# Designing a minibinder for a Dyadobacter cAMP-binding domain

The target is the cAMP-binding domain of a Dyadobacter protein, either CRP or a regulatory subunit of cAMP-dependent protein kinases.

Target sequence: MTEFFALLSNSGQVEQDSKLWEDLTKSTRLTYLNEHETILVADTHQEYIYFIVQGCIRSFFKRADGAETTCWFFGNGDMVFSESSLLYKQPSQLSMQATCPTKAYRISTQNFEQITGAYPEFRQVCLRLQANYHLRNFEHNQVLLRLPRASRFNMFLIQNPRIIGQAKEKDIANFLHMHPNSFSALKRDSMQR

Starting binder: MEFRYKNKDEARQFYELLLERKRLAAPWLEEAGFGPGDTLTISLSIKSDDNATVTLSVKFKGR

Predicted complex (target, then binder):
């Protein structure tokens, strides 16, 4: 729980040894996800909210031809949530899976809603984590719409300094809307000093 | 961190974006251990053959 406290404290005021902390400790569990372990299947409801300590979880959907489109990479310190499931009580539009071995704290959606309802300080932390996701998602969409491939790759490295080796290169290339061959070439060029 | 371009206009576009929105560098700065008193420098170097480099560097306080 010390690592979970640090994660929450980076995003807002959470006091150790508070009543909120007691309730979180009872409702939150440390979990280890295997590489490629699915935590949310599209068209189902999200059962657990995850807070990543170390690792990576991607959101994606399958296209009609069976190919996958990667929509986001959640990393260290991120709250992992599906907007349609959590905020609108609809089946998730997206699947989610770990892309590497992942250490995270999880809380059931039901307990999450009870604690955010009871503790304004926890609600504020979670709202800041959601707002950060939305801002980064908006910025990523601008990168895709406005920048050429080399600059998309460069911005990705700045935004995701640990990601290489934590996710399949084909999924990263897909996230950046470029062919895997273009991604591999850009990666090679970046490694030649 | 250094980014090489074969087109100076693309390099300038990327450089100007980073200057306008320095917040975009925050994940890299956090990974590097950036803190109070540290300095971020973003620079653009253009060569006579239109090759260009955008560089992000941190000078840590005390070094």
């Amino acid at each position: 729980m010390t690592e979970f406290f640090a994660l929450l404290s980076n995003s807002g005021q959470v006091e150790q040894d508070s009543k909120l902390w007691e309730d979180l400790t009872k409702s939150t569990r440390l979990t280890y996800l295997n590489e490629h372990e699915t935590i949310l299947v599209a068209d189902t409801h999200q059962e657990y909210i995850y807070f990543i300590v170390q690792g990576c979880i991607r959101s994606f959907f399958k296209r009609a031809d069976g190919a996958e489109t990667t929509c986001w990479f959640f990393g260290n310190g991120d709250m992992v949530f599906s907007e349609s499931s959590l905020l609108y009580k609809q089946p998730s539009q997206l699947s989610m899976q770990a892309t590497c071995p992942t250490k995270a704290y999880r809380i059931s959606t039901q307990n999450f809603e009870q604690i955010t309802g009871a503790y304004p300080e926890f609600r504020q932390v979670c709202l800041r984590l959601q707002a950060n996701y939305h801002l980064r998602n908006f910025e990523h969409n601008q990168v895709l719409l406005r920048l050429p491939r080399a600059s998309r790759f460069n911005m990705f490295l700045i935004q995701n300094p640990r990601i290489i080796g934590q996710a399949k290169e084909k999924d990263i290339a897909n996230f950046l809307h470029m062919h895997p061959n273009s991604f591999s070439a850009l990666k090679r060029d970046s490694m030649q000093r | 961190m250094e980014f090489r371009y074969k087109n100076k206009d693309e390099a300038r576009q990327f450089y100007e974006l980073l200057l306008e929105r320095k917040r975009l560098a925050a994940p890299w700065l956090e990974e590097a251990g950036f803190g109070p008193g540290d300095t971020l420098t973003i620079s653009l170097s253009i060569k006579s053959d239109d090759n260009a480099t955008v560089t992000l560097s941190v000078k840590f306080k005390g070094r």

All structures and binding outcomes here are computational predictions, and none has been measured.

## The binder's helices

Problem 1. How does the binder fare with the replacement L24I in helix 2?

Solution. Predicted affinity is about unchanged, so the starting design remains the current lead. Isoleucine still touches target M155 but loses leucine's packing against target E139 and its backbone hydrogen bond to Q159. Preserving a hydrophobic contact with M155 may be enough. (Throughout, residues numbered above 63 belong to the target, the rest to the binder.)

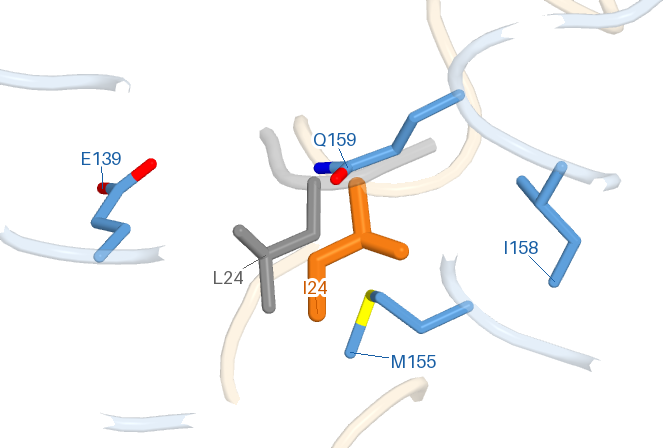
L24I beside target E139, M155, I158 and Q159, with the old side chain gray, the new one orange and target residues blue. Throughout, dashed lines are the polar contacts of just the one model drawn; some don't hold up in repeat predictions, and the text doesn't count them.

Problem 2. What follows from L18A in helix 1 together with E31S in helix 2?

Solution. The modelled interface deteriorates sharply, and no reliable binding pose emerges. L18 rests against M155 and I158, while E31 touches P161 and forms a salt bridge with R162. Shortening both plausibly sacrifices hydrophobic packing and charge pairing, in unknown proportions.

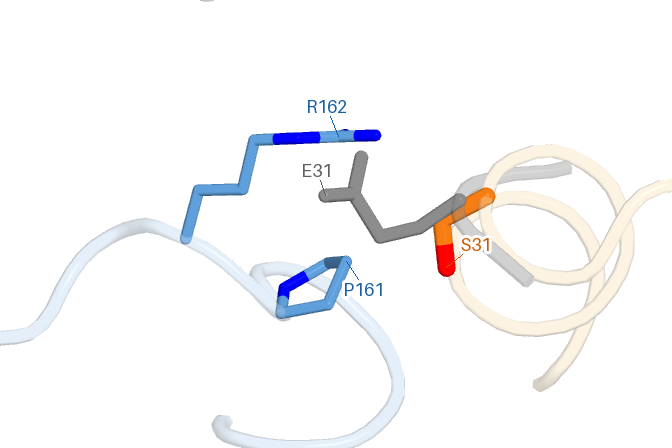
E31S with target P161 and R162.

## Strand 1 and the neighbouring helices

Problem 3. What happens with R4E in strand 1 and F14H in helix 1?

Solution. The pair is far inferior by the score, and its placement is uncertain. In the current lead, R4 lies against R193, and F14 nestles among S151, N154, M155 and I158. Charge reversal or the more polar ring could be responsible.

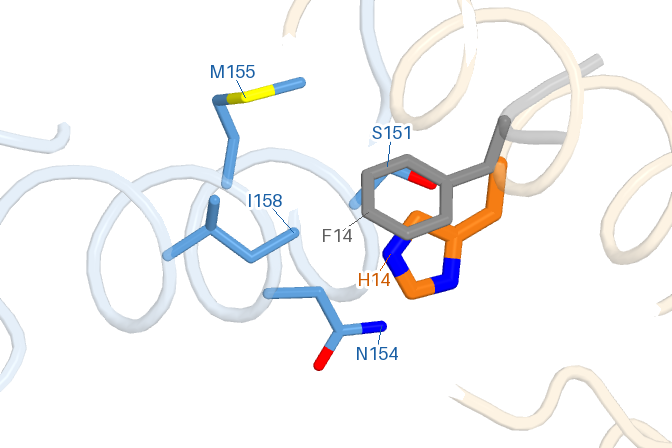
F14H, overlaid on the earlier pose, with target S151, N154, M155 and I158.

Problem 4. How does Y5E in strand 1 affect the design?

Solution. It is predicted to diminish binding greatly, leaving no dependable pose. Y5 hydrogen-bonds to S151 and N154. Glutamate can also accept hydrogen bonds, but probably lacks the reach and shape of tyrosine, and its charge is costly to bury.

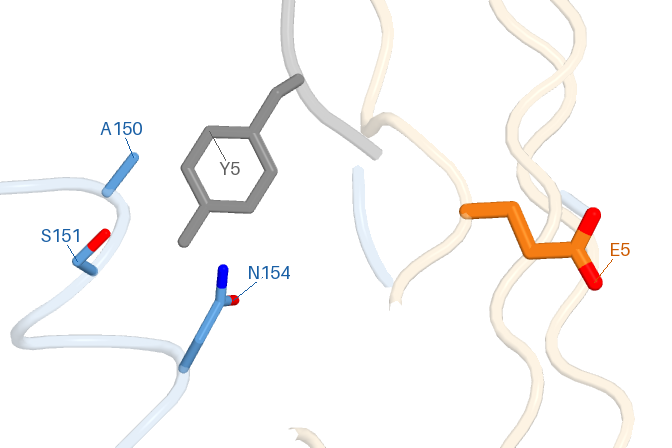
Y5E, overlaid on the earlier pose, near target A150, S151 and N154.

Problem 5. What does F3A in strand 1 do?

Solution. Predicted affinity increases, and this design becomes the current lead. Phenylalanine touches N154 and I158, whereas alanine reaches only N154. Y5 gains packing against A150, but M1 loses L157 and R23 loses L135. These contacts do not readily explain the gain, though the ring may be too bulky here.

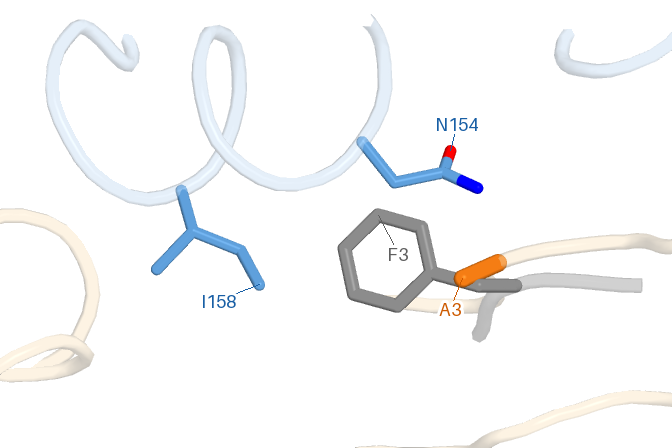
F3A with target N154 and I158.

Problem 6. What is the effect of F14Q in helix 1 with R23Y in helix 2?

Solution. Binding is much less likely, by the model, which finds no trustworthy arrangement. Glutamine replaces the ring beside M155 and I158 with a polar amide, and tyrosine cannot reproduce R23's salt bridge to E139. Either loss could matter.

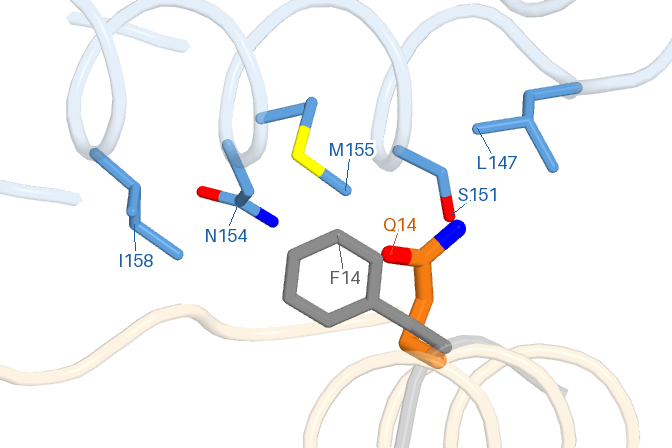
F14Q, overlaid on the earlier pose, among target L147, S151, N154, M155 and I158.

Problem 7. How do L18W in helix 1 and L24Q in helix 2 perform?

Solution. Predicted affinity decreases steeply, and the pose is unresolved. In the current lead, L18 contacts I158, and L24 contacts E139 and M155. Tryptophan may crowd the first site, or glutamine may be too polar for the second.

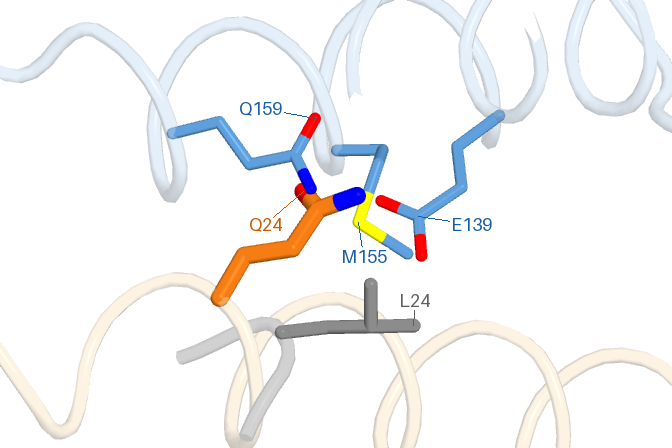
L24Q, overlaid on the earlier pose, near target E139, M155 and Q159.

Problem 8. What comes of A3L in strand 1 plus A26E in helix 2?

Solution. The modelled interface improves, and both replacements enter the current lead. Leucine keeps alanine's contact with N154 and adds I158. Nearby, M1 regains L157, R4 makes a backbone hydrogen bond to N154, and Y5 packs against N154. Leucine may seat the strand better, but E26 could also contribute, although position 26 has no stable target contact before or after.

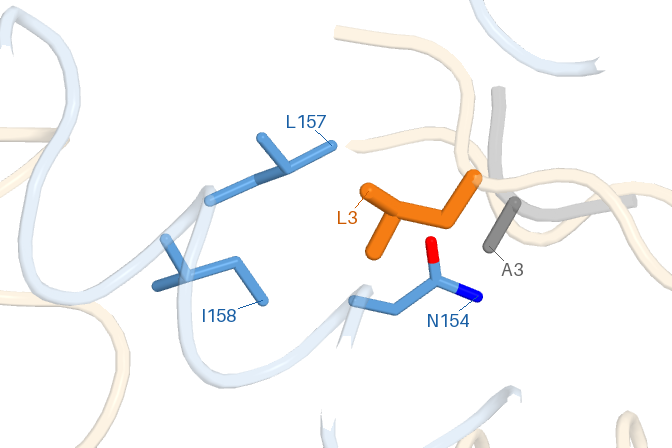
A3L with target N154, L157 and I158.

## Around target M155

Problem 9. What results from R21P in the loop between the helices and L24M in helix 2?

Solution. This variant is far inferior by the score and has no convincing pose. In the current lead, R21 forms a salt bridge with E139, while L24 touches M155 and hydrogen-bonds through its backbone to Q159. Proline removes the charge and may distort the loop, though methionine's share is unknown.

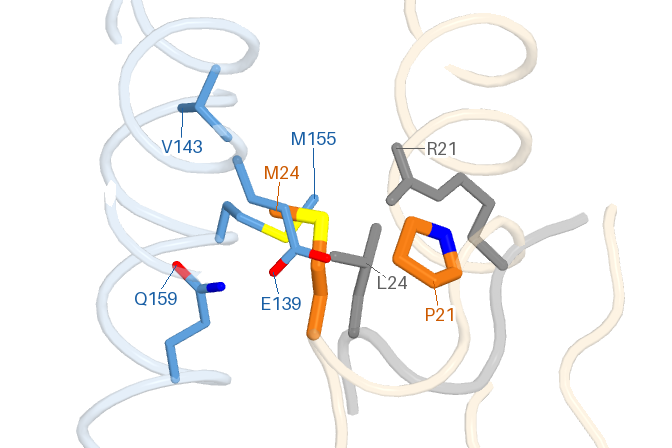
L24M and R21P with target E139, V143, M155 and Q159.

Problem 10. What if L24M is paired with L3F instead?

Solution. Predicted affinity decreases, though less severely. F3 touches N154 and I158 just as leucine does. M24 keeps M155 and adds E139, but loses the bond to Q159. L17 and L18 gain M155, while R4 loses its hydrogen bonds to N154 and Q192, and Y5 loses A150. A bulky ring shifting strand 1 would fit round 5, but neither replacement is isolated.

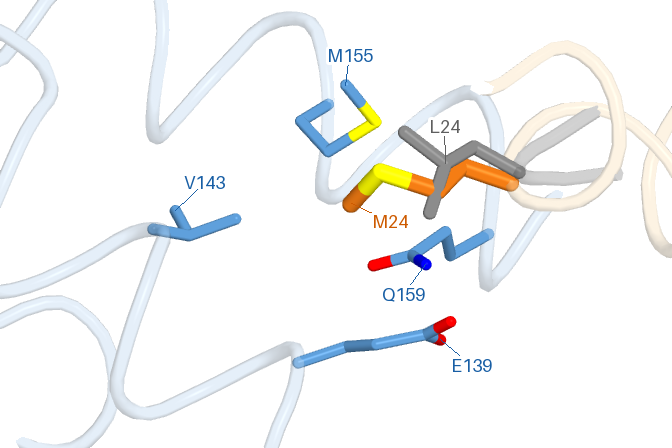
L24M near target E139, V143, M155 and Q159.

Problem 11. How does F14H fare alone?

Solution. It is predicted to diminish binding drastically, and the binder cannot be placed reliably. Histidine offers a smaller, more polar ring to the patch formed by S151, N154, M155 and I158. Together with rounds 3 and 6, this suggests that the site needs a large nonpolar side chain.

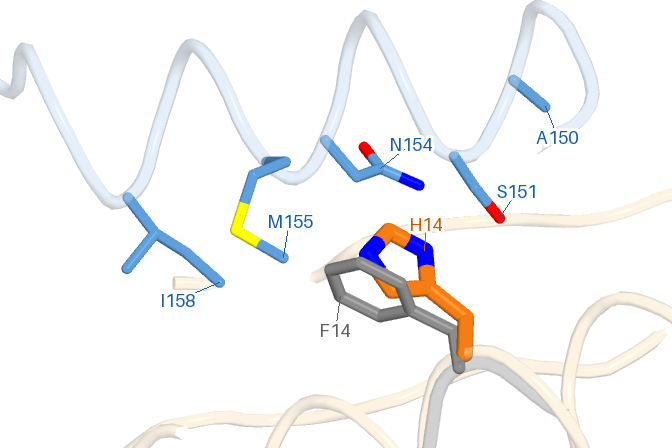
F14H, overlaid on the earlier pose, with target A150, S151, N154, M155 and I158.

## Strand 1 and the edges of the interface

Problem 12. What does R4H in strand 1 do?

Solution. The modelled interface deteriorates greatly. R4 makes a backbone hydrogen bond to N154 and another bond to the backbone of Q192, despite lying near the positive R193. Histidine loses both and merely rests against S190 and R193. Those bonds apparently outweigh any charge repulsion.

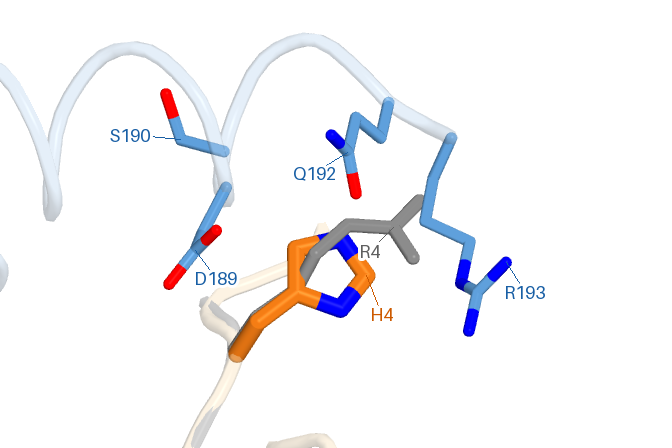
R4H with target D189, S190, Q192 and R193.

Problem 13. What is the effect of A25S in helix 2?

Solution. The design is much less likely to bind, by the model. Both residues only graze I158, so local contacts do not explain the drop. L17 gains M155, but M1 loses L157, Y5 loses A150, and R4 loses its bond to N154. Serine's weaker helix preference may subtly alter the fold.

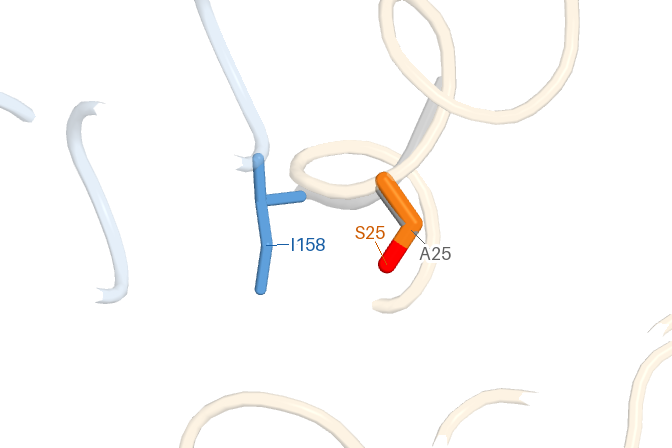
A25S beside target I158.

Problem 14. How do L3T in strand 1 and R21H in the loop perform?

Solution. Predicted affinity decreases sharply, with no credible pose. Threonine offers less nonpolar surface than L3 to N154 and I158, and mostly neutral histidine is unlikely to sustain R21's salt bridge with E139. Their effects cannot be separated.

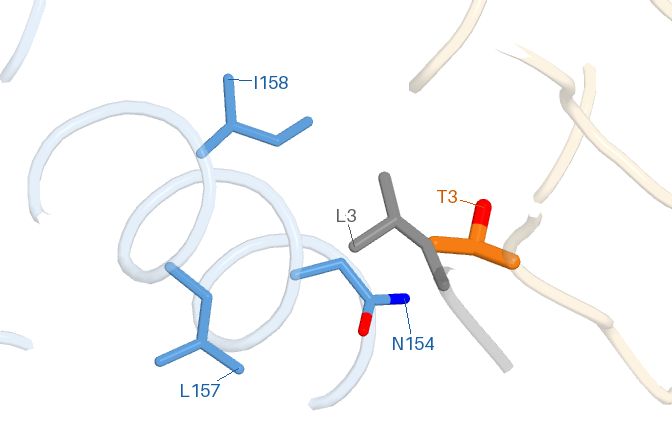
L3T with target N154, L157 and I158.

Problem 15. What happens when strand 1 carries both L3F and R4E?

Solution. The combination is far inferior by the score. F3 retains N154 and I158, and E4 gains a salt bridge with R193, but R4's hydrogen bonds disappear. Y5 loses packing against A150 and N154, and K6 loses its salt bridge with D189. The new charge pair and added helix 1 contacts from Q13 and L18 apparently cannot compensate.

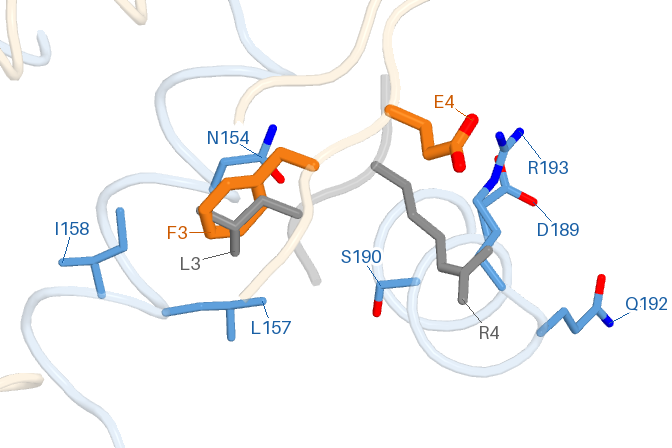
R4E and L3F with target N154, L157, I158, D189, S190, Q192 and R193.

Problem 16. What follows from Y5K in strand 1 and E10A in helix 1?

Solution. Together they are predicted to diminish binding severely, and the pose becomes uncertain. Y5 packs against A150, S151 and N154 and hydrogen-bonds to the latter two, while E10 touches P148. As in round 4, a charged chain may substitute poorly for tyrosine, though trimming E10 could also hurt.

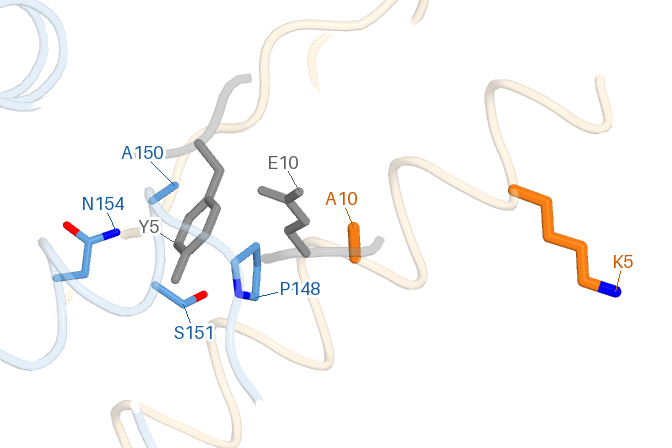
Y5K and E10A, overlaid on the earlier pose, near target P148, A150, S151 and N154.

Problem 17. How do Y15A in helix 1 and E30K in helix 2 affect the design?

Solution. The pair is predicted to boost binding, and both join the current lead. Neither position has a persistent target contact before or after, so contacts do not explain the gain. An effect on the binder's fold or overall charge is possible.

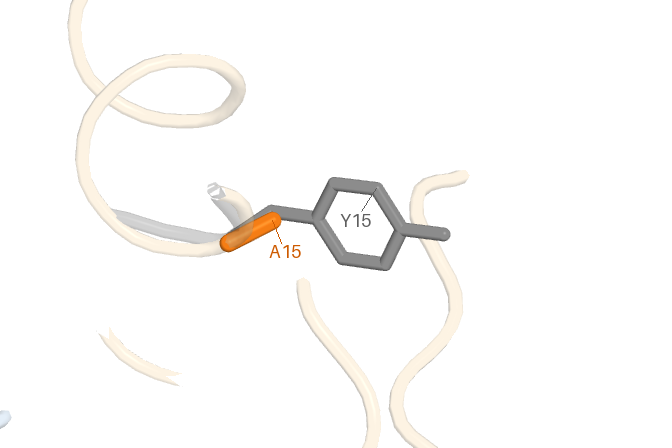
Y15A, with no target residue close enough to be drawn.

## What this target wants from a binder

The best design comes from round 17 and carries F3L, Y15A, A26E and E30K relative to the start. It is far superior to the starting design by the score, and its interface is predicted with confidence.

Final binder: MELRYKNKDEARQFAELLLERKRLAEPWLKEAGFGPGDTLTISLSIKSDDNATVTLSVKFKGR

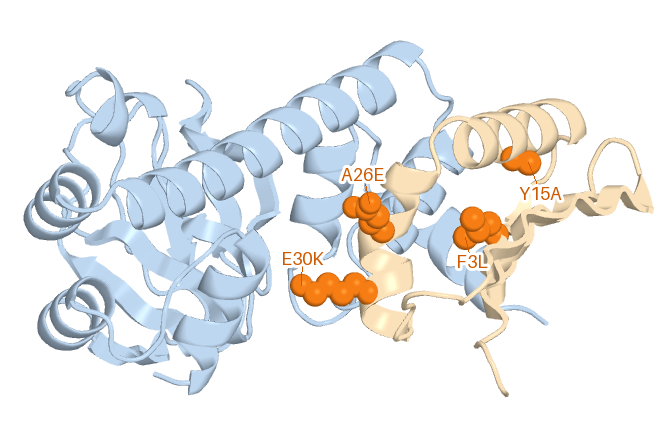
The final complex, with the target pale blue, the binder pale orange and side chains that differ from the start as orange spheres.

The predictions favor nonpolar coverage of target M155 and I158, centred on binder F14 and supported by L18 and by leucine or isoleucine at 24. W28 and L56 also touch I158 but are untested. Along strand 1, they favor leucine at 3, arginine at 4 for its hydrogen bonds, and tyrosine at 5 against A150, S151 and N154.

At the rim, the favored design has salt bridges from binder K6, R23 and E31 to target D189, E139 and R162, respectively, though none is tested alone. Variants that replace R21 also fare poorly, always alongside another replacement.

The clearest things to avoid, by the model, are histidine at 4 or 14, glutamate at 5 and serine at 25. Phenylalanine at 3 also appears unfavorable, and no variant with glutamate at 4 does well, even when it pairs with target R193.